# Side-chain changes in a minibinder designed against a bacterial endonuclease

## Sequences and site

Target, a bacterial endonuclease or one domain of it: MDPEQILKGRMAESLVSELLREAGNQVYSFGYESTLQNLTQVEKVFNRDCEIGEKIRDIPDLLVVNKNGEPFFIEVKFRWHQKWHKDDPKMLNRLSHFWRPIIIFVNCRRKPYFLITKPPYRDKSGELKGLPLESADYLNISKDILGKYIFLVEKYLTPTLNNH

Starting minibinder, 81 residues: MNKEESLETVKEQLFDAFQALEKEAKKLANKTDDEEYEELLKLIREFEELIKKYKDTITVEQVIELEKKLKKIIQVYFKIQ

Predicted structure:
């Protein structure tokens, strides 16, 4: 796996966390990656479609509490190629069964860089919903804050020249 | 759904995840040394006490406390694995 892709995925989660904090939300790190040092071991033990895999492996990245005290689980999904992956429908199905997080997609190649979706993740036609991040009024994201973080995506997350 | 109902839902999700992990943890009773297993059992009992303590209502801070305990249980469980 490309080290740039890995690093920028981790940066994307941090960038979303700071965006949400600047907007006035409380943000708590939650996911199993912050808990476990060996992701291969976790995948090996929980590598089955089973109850513990769904409930432990799929713990959302963030717990976010807005200014009104409302809690939301938020999963940050970095899309290195800015394309839907063949495994995304399986992931959304697992997440919809138990944790049901809000998902913030971070793109890095071209606008829009931030999309948000919440359960049900698909519309009536079966298409995956992705709305502008600013449409989430409950997160209180101003245009000024969004613009700042769009600039940071363009500066730090876009692939380097000659990267496929 | 209001704030209190949303926090209750998160508590229930954490408890359900805990119960799934507890079931797997009990399978380790004869497969690891007593000292590591006793640490795991202590953490499990601590989580159960918190869930009992927060039976009627829960705050955001108490949800975070439960999540931190669950994370620690996960960490110890995988250390034994």
């Amino acid at each position: 796996m490309d080290p740039e892709q890995i690093l920028k995925g981790r940066m994307a989660e941090s960038l979303v966390s700071e965006l949400l904090r600047e907007a006035g939300n409380q943000v708590y790190s939650f996911g199993y990656e912050s808990t476990l040092q060996n992701l291969t071991q976790v995948e090996k033990v929980f590598n089955r479609d089973c109850e513990i895999g769904e409930k432990i492996r799929d713990i959302p990245d963030l717990l976010v509490v807005n200014k009104n005290g409302e809690p939301f689980f938020i999963e940050v999904k970095f899309r290195w190629h800015q394309k839907w992956h063949k495994d995304d429908p399986k992931m959304l199905n697992r997440l919809s069964h138990f944790w049901r997080p809000i998902i913030i997609f971070v793109n890095c190649r071209r606008k829009p860089y931030f999309l948000i979706t919440k359960p049900p993740y698909r519309d009536k036609s079966g298409e995956l919903k992705g709305l502008p991040l600013e449409s989430a009024d409950y997160l209180n994201i101003s245009k000024d804050i969004l613009g700042k973080y769009i600039f940071l995506v363009e500066k730090y997350l876009t692939p380097t020249l000659n990267n496929h | 759904m209001n704030k209190e109902e949303s926090l209750e839902t998160v508590k229930e999700q954490l408890f359900d995840a805990f119960q799934a992990l507890e079931k797997e943890a009990k399978k380790l009773a004869n497969k690891t040394d007593d000292e590591e297993y006793e640490e795991l059992l202590k953490l499990i009992r601590e989580f159960e006490e918190l869930i009992k303590k927060y039976k009627d209502t829960i705050t955001v801070e108490q949800v975070i406390e439960l999540e931190k305990k669950l994370k620690k249980i996960i960490q110890v469980y995988f250390k034994i694995q």

The binder met the target through its first and third helices. Helix 1 ran from target Gly69 and Pro71, past Phe73, Phe98 and Trp99, to Ile52. Helix 3 lay against target Val65, Tyr28 and Phe30 and continued toward Leu36, Val42 and Val45.

Structures and outcomes were computed rather than measured, with every statement about binding resting on a predicted score for the interface. At each step a script changed the best design so far, called the parent, and the variant was compared with it.

## Step 1: K3N and V63F

Binder Lys3 rested against target Gly69, and binder Val63 only grazed target Leu63. Predicted binding was much weaker after these changes, and the parent was kept. The variant could not be placed reliably on the target, so any effect of a shorter residue at position 3 or a bulky ring at 63 went unexplained.

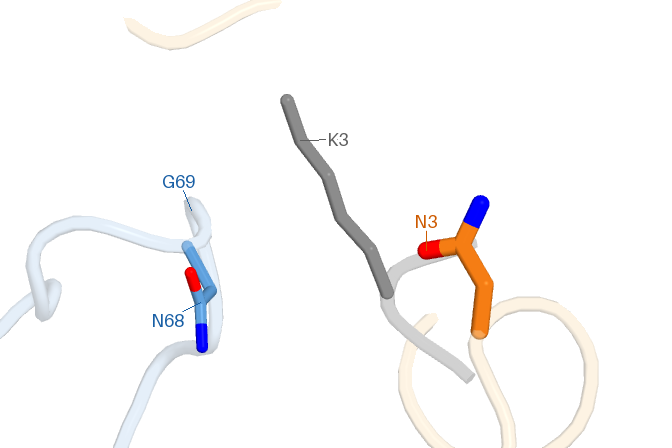
K3N near target Asn68 and Gly69, with the variant laid onto the parent's pose (old side chain gray, new one orange, target residues blue). In every panel, a dashed line is a polar contact in that particular model; the discussion ignores those that don't recur across predictions.

## Step 2: A17L, E67A and I74V

In the parent, binder Ala17 touched target Trp99, Glu67 lay on target Phe30, and Ile74 contacted target Thr35, Leu36 and Ile56. The variant ranked better, and all three changes were carried forward.

Leu17 reached target Lys55 as well as Trp99, Ala67 stayed on Phe30, and Val74 retained only Ile56. Binder Ile64 also gained target Leu63. Leucine may have filled space that alanine left empty, and removing a carboxylate from beside an aromatic ring may have helped, but neither effect was isolated.

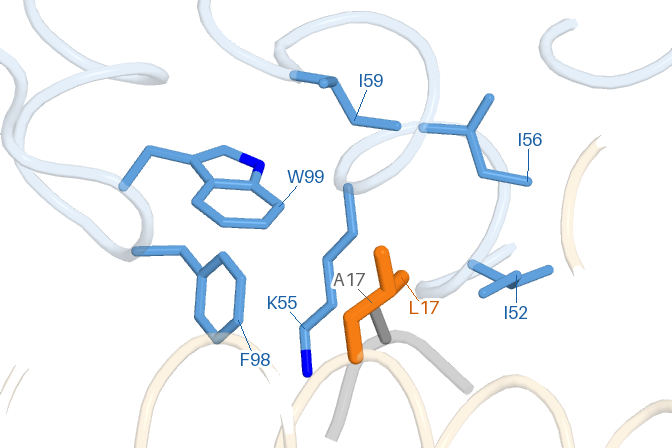
A17L among target Lys55, Ile56, Ile59 and Trp99.

## Step 3: S6V, F78H and Q81D

Binder Ser6 contacted target Glu70 and Pro71, Phe78 sat on target Val42 and Val45, and Gln81 touched Val45 and hydrogen-bonded to target Arg48. Together the changes were predicted to impair binding, and they were dropped.

Val6 kept only Pro71. His78 contacted target Leu36, Gln41 and Val45 and bonded to the Gln41 backbone, while Asp81 formed a salt bridge with Arg48. Binder Lys3 gained a bond to the backbone of target Asn68, but the two contacts added in step 2 disappeared. Exposed polar bonds compete with water and may not have repaid the lost packing.

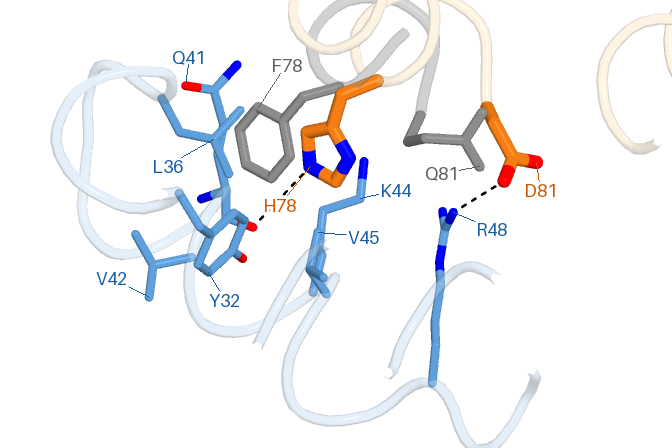
F78H and Q81D beside target Gln41, Val42, Val45 and Arg48.

## Step 4: E24D and F78H

Binder Glu24 lay against target Ile52, and Phe78 against target Val42 and Val45. Predicted binding was essentially unchanged, so the parent stayed.

The shorter Asp24 hardly reached Ile52, and His78 exchanged Val42 for target Leu36. Binder Leu17 again lost target Lys55, which suggested that this contact mattered little. Histidine alone now seemed an unlikely cause of the decline in step 3.

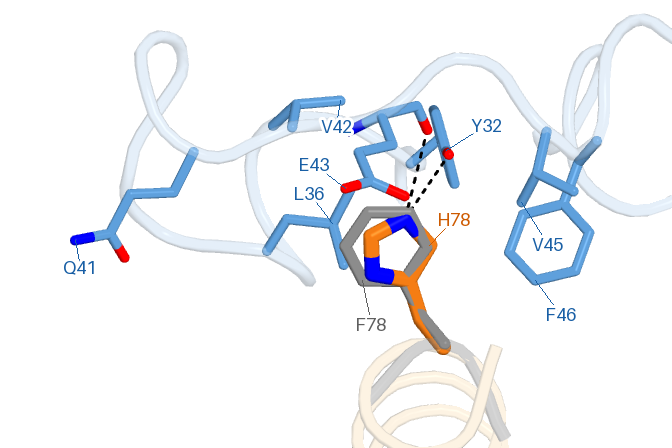
F78H near target Leu36, Val42 and Val45.

## Step 5: K3D and F78H

The same change to binder Phe78, on the two target valines, was paired with one to Lys3, on target Gly69. This variant ranked level with the parent and was not adopted.

Asp3 came close to the like charge of target Glu70, and His78 touched only target Leu36. Binder Ser6 traded packing on target Pro71 for a bond to its backbone, while Val60 and Ile64 gained target Pro71 and Val65, respectively. Either these gains offset the repulsion, or the two ends of the interface were fairly tolerant.

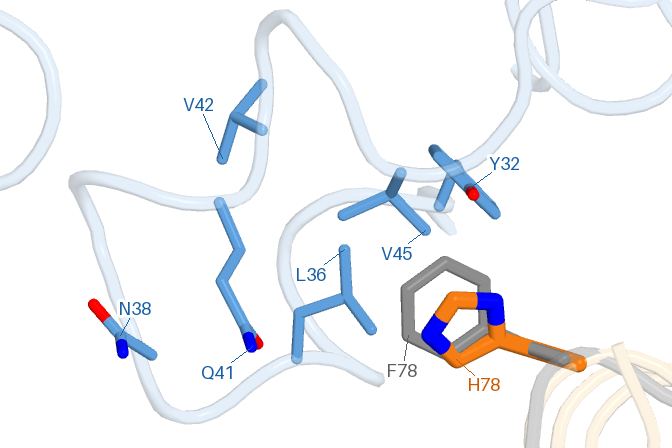
F78H with target Leu36, Gln41, Val42 and Val45.

## Step 6: I64V and Y77F

Binder Ile64 contacted target Tyr28 and Leu63, whereas Tyr77 merely brushed target Arg48 and Ile52. Predicted binding improved, and the variant became the parent.

Val64 kept Tyr28, and Phe77 settled on target Val45 and Phe46. Binder Ala20 gained target Ile52 and Lys71 added a hydrogen bond to target Ser29, although Gln81 lost its bond to Arg48. Without its hydroxyl, the ring at 77 probably suited a nonpolar surface better, but the smaller residue at 64 could equally have let the helix sit closer.

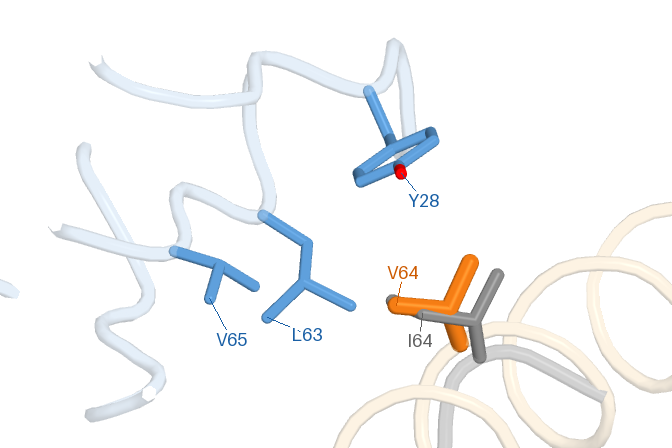
I64V facing target Tyr28, Leu63 and Val65.

## Step 7: K3F and L21S

Binder Lys3 bordered target Gly69, and Leu21 covered target Ile52. The variant was far inferior by the score and was discarded. No dependable pose emerged. A small polar serine could have left the isoleucine uncovered, though the new ring at position 3 may also have contributed.

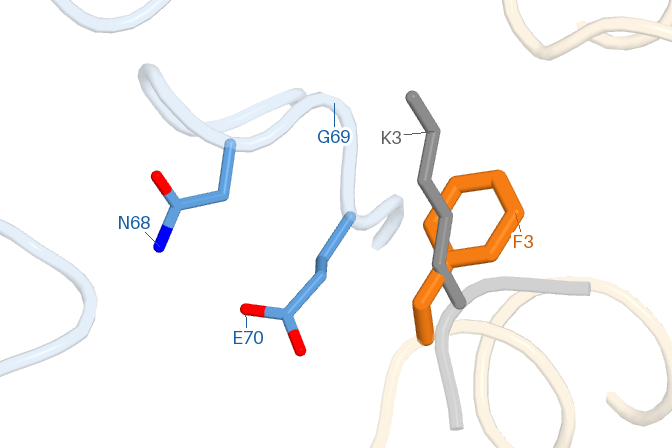
K3F near target Asn68, Gly69 and Glu70.

## Step 8: L21F and A67D

Binder Leu21 contacted target Ile52, and Ala67 contacted target Phe30. This pair ranked much worse, leaving the parent in place.

The binder shifted on the target. Phe21 moved to target Phe46 and Ile56, while Asp67 remained on Phe30 and hydrogen-bonded to target Tyr32. Despite some new packing elsewhere, binder Val10 lost target Pro71, and Gln13 lost both target Phe73 and its bond to the Trp99 backbone. Extra bulk at 21 or a charge against Phe30 may have unseated helix 1.

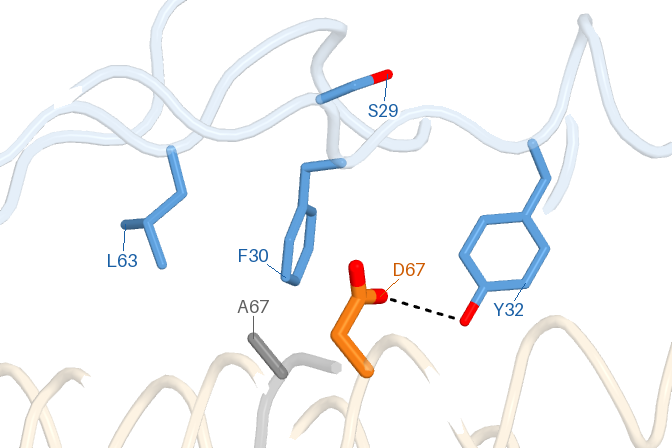
A67D beside target Phe30 and Tyr32.

## Step 9: L17I, V60F and K71H

Binder Leu17 lay on target Ile59 and Trp99, and Val60 on target Val65. Lys71 rested on target Phe30 and hydrogen-bonded to Ser29, including its backbone. Predicted binding fell sharply, and none of the changes was kept.

With no trustworthy pose, the cause remained open. Isoleucine branches closer to the backbone than leucine, phenylalanine needs more room than valine, and histidine lacks the reach of lysine.

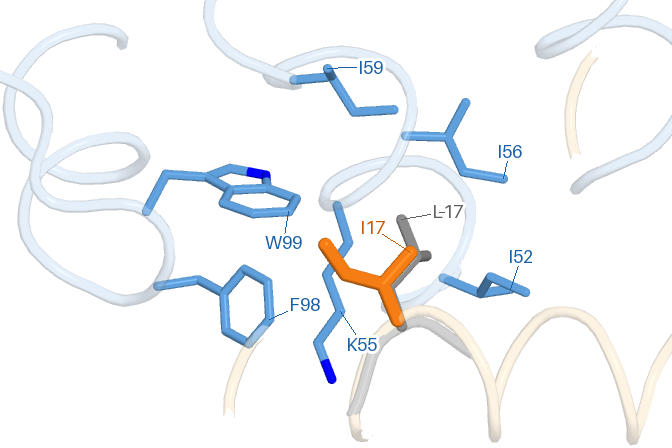
L17I near target Ile59 and Trp99, with the variant superimposed on the parent's pose.

## Step 10: L14R, L17F and V60T

Three nonpolar binder residues were changed: Leu14 on target Phe30, Leu17 on target Ile59 and Trp99, and Val60 on target Val65. The variant ranked far below the parent, which was retained.

Its position on the target was uncertain. Burying arginine against Phe30 would probably be costly, but a larger ring at 17 and a hydroxyl at 60 were also plausible causes.

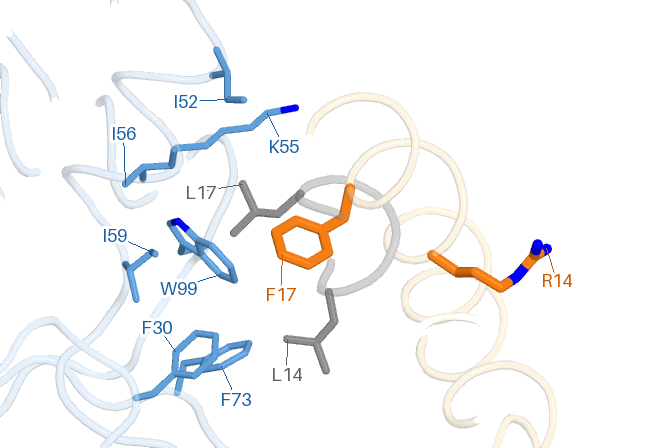
L17F and L14R near target Phe30, Ile59, Phe73 and Trp99, with the variant laid onto the parent's pose.

## Step 11: D16A, V64L and K71F

Binder Asp16 touched target Phe98, Val64 touched target Tyr28, and Lys71 bonded to target Ser29 while lying on Phe30. The set was predicted to impair binding severely and was rejected.

Ala16, Leu64 and Phe71 each kept the old packing partner, but phenylalanine could not replace the hydrogen bonds to Ser29. Binder Leu14 also came off Phe30, while Val60 gained target Gly69. Loss of the polar anchor was a likely cause, although the longer Leu64 may have played a part.

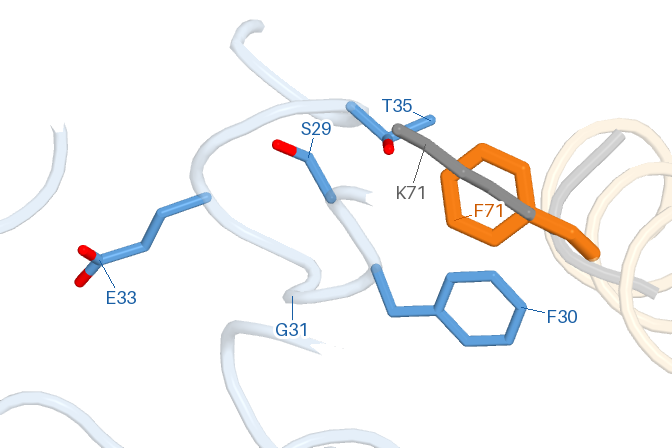
K71F beside target Ser29 and Phe30.

## Step 12: K3L and L14G

Binder Lys3 sat against target Gly69, and Leu14 against target Phe30. Predicted binding was greatly reduced, and the parent stood. No reliable complex was obtained. Because position 3 had accepted aspartate, Gly14 was the likelier problem: it removed the side chain covering Phe30 and could have loosened the helix.

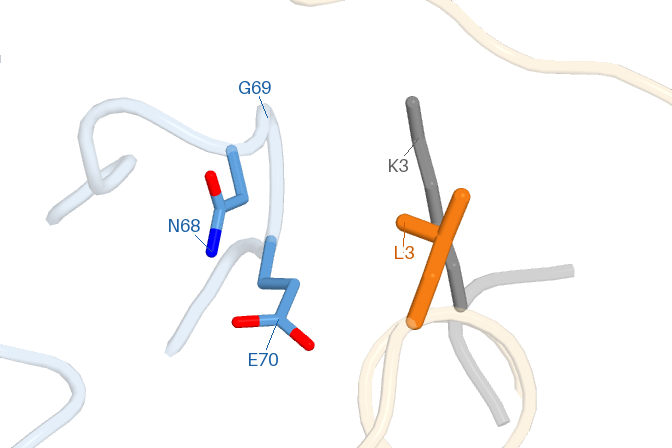
K3L near target Asn68, Gly69 and Glu70.

## Step 13: L14G, L21V and K71R

Binder Leu14 and Lys71 both contacted target Phe30, with Lys71 also bonded to target Ser29, and Leu21 contacted target Ile52. The result was much inferior by the score and was set aside.

Again the pose was unresolved. Gly14 was common to this step and the previous one, so little could be concluded about the shorter Val21 or the charge-preserving Arg71.

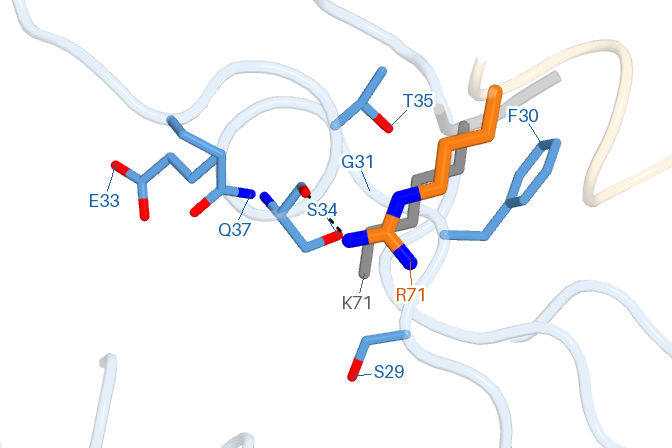
K71R near target Ser29, Phe30 and Glu33.

## Step 14: Q13N and L17W

Binder Gln13 packed against target Phe73 and Trp99 and hydrogen-bonded to the backbones of Phe98 and Trp99. Leu17 contacted target Ile59 and Trp99. The variant ranked far worse, and the parent was unchanged.

Asn13, one methylene shorter, kept the packing but lost the bond to Phe98. Trp17 added target Lys55 and Phe98, yet binder Ala20 moved from target Ile52 to Lys55 and Lys71 lost one bond to Ser29. The large indole may have wedged the surfaces apart, or asparagine may have been too short to hold the target loop.

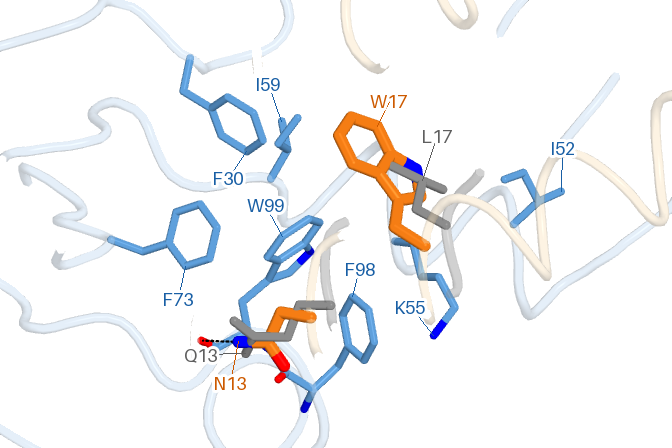
L17W and Q13N among target Lys55, Ile59, Phe73, Phe98 and Trp99.

## Step 15: K3F and V64A

Binder Lys3 contacted target Gly69, and Val64 contacted target Tyr28. Predicted binding was far weaker, so neither change was retained.

Phe3 lay on a different patch, target Ile102 and Pro119. Ala64 still touched Tyr28, but binder Lys71 lost its bond to the Ser29 backbone. The ring may have drawn helix 1 out of position, or alanine may have given helix 3 too little support.

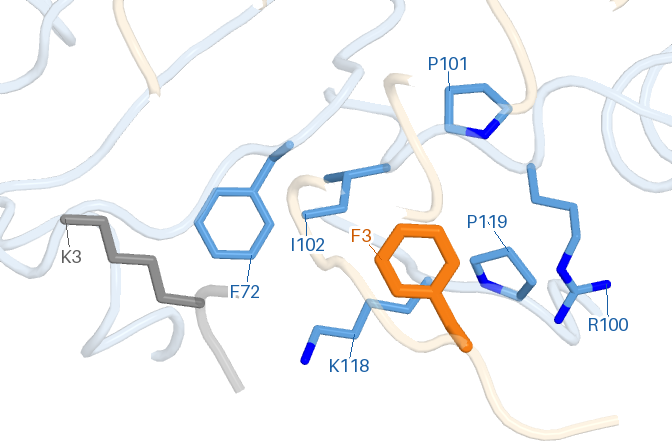
K3F near target Ile102 and Pro119, with the parent binder laid onto the variant's pose.

## Step 16: F78L and Q81L

Binder Phe78 now contacted target Gln41, Val42 and Ile56, and Gln81 touched target Val45. The score did not appreciably separate variant and parent, and the parent was kept.

Both leucines preserved these contacts, and the backbone of Leu78 hydrogen-bonded to Gln41. Binder Phe77 gained Ile56, while binder Lys31 approached the like charge of target Arg48. This patch apparently did not require an aromatic residue at 78.

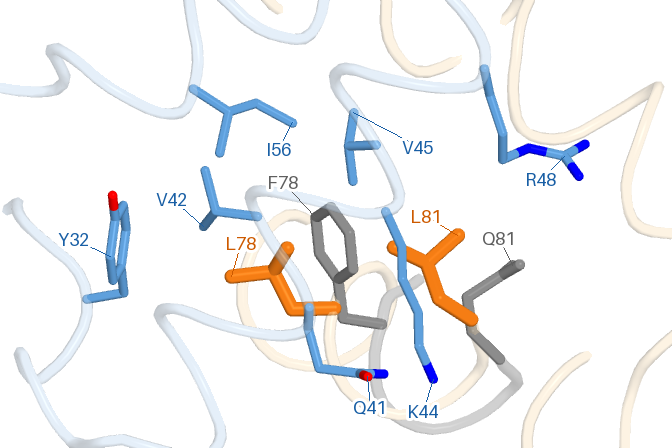
F78L and Q81L beside target Gln41, Val42, Val45 and Ile56.

## Step 17: S6M and D16G

Binder Ser6 touched target Pro71, and Asp16 touched target Phe98. The variant was superior by the score and replaced the parent.

Met6 stretched across target Glu70, Pro71 and Phe72, whereas Gly16 made only glancing contact with target Lys55 and Phe98. Binder Ala20 gained Lys55, and Gln81 contacted target Gln41 and bonded to it through the binder backbone. Flexible methionine probably covered surface that serine and valine could not reach. Removing a charge beside Phe98 may also have helped, and the two effects were not separated.

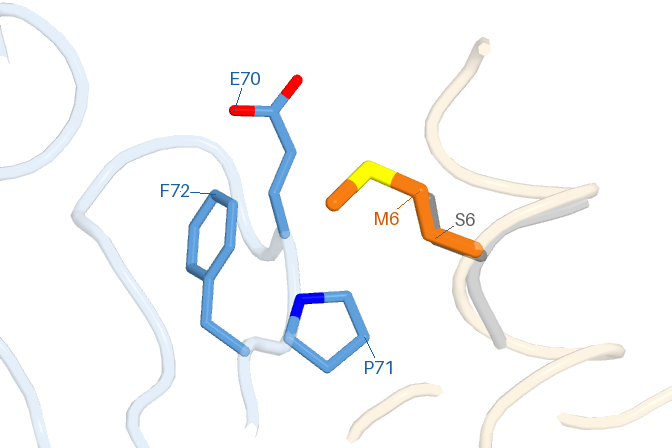
S6M against target Glu70, Pro71 and Phe72.

## The best design

The step 17 variant ranked best overall. It carried S6M, D16G, A17L, I64V, E67A, I74V and Y77F. Its predicted binding was much stronger than that of the starting design, and its interface was modelled with confidence.

Final sequence: MNKEEMLETVKEQLFGLFQALEKEAKKLANKTDDEEYEELLKLIREFEELIKKYKDTITVEQVVELAKKLKKIVQVFFKIQ

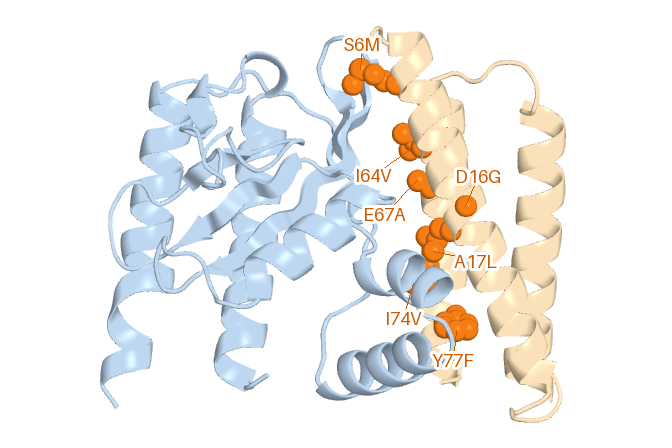
The final complex, with the target pale blue, the binder pale orange and side chains that differ from the start shown as orange spheres.

## What the target wants from a binder

The predictions favored a closely fitted nonpolar core. Binder Leu14, Leu17, Ala67 and Leu70 surrounded target Phe30, with Leu17 also reaching target Ile56, Ile59 and Trp99. Binder Leu21, Val60, Val64 and Val74 met target Ile56, Val65, Tyr28 and Ile59, respectively. Aliphatic residues of about these sizes were preferred, although changes always came in groups and individual preferences remain inferences.

Two long polar side chains appeared to fix the alignment: binder Gln13, bonded to the backbones of target Phe98 and Trp99, and binder Lys71, bonded to target Ser29. Every variant that replaced either ranked far worse.

Toward the edges, the predictions favored a long nonpolar residue at binder position 6, over target Pro71 and Phe72, and phenylalanine at 77, against target Val45. Position 78 tolerated histidine or leucine. In the final model, binder Lys23 and Glu24 formed salt bridges with target Asp49 and Arg48, but their contribution was not established.

The changes to avoid, by these predictions, were glycine or arginine at binder position 14, aromatic residues at 3, 17, 21 or 60, serine at 21 and aspartate at 67, each seen only in variants that ranked much worse. Added contacts did not reliably improve predicted binding when the core packing or the two polar anchors were disturbed.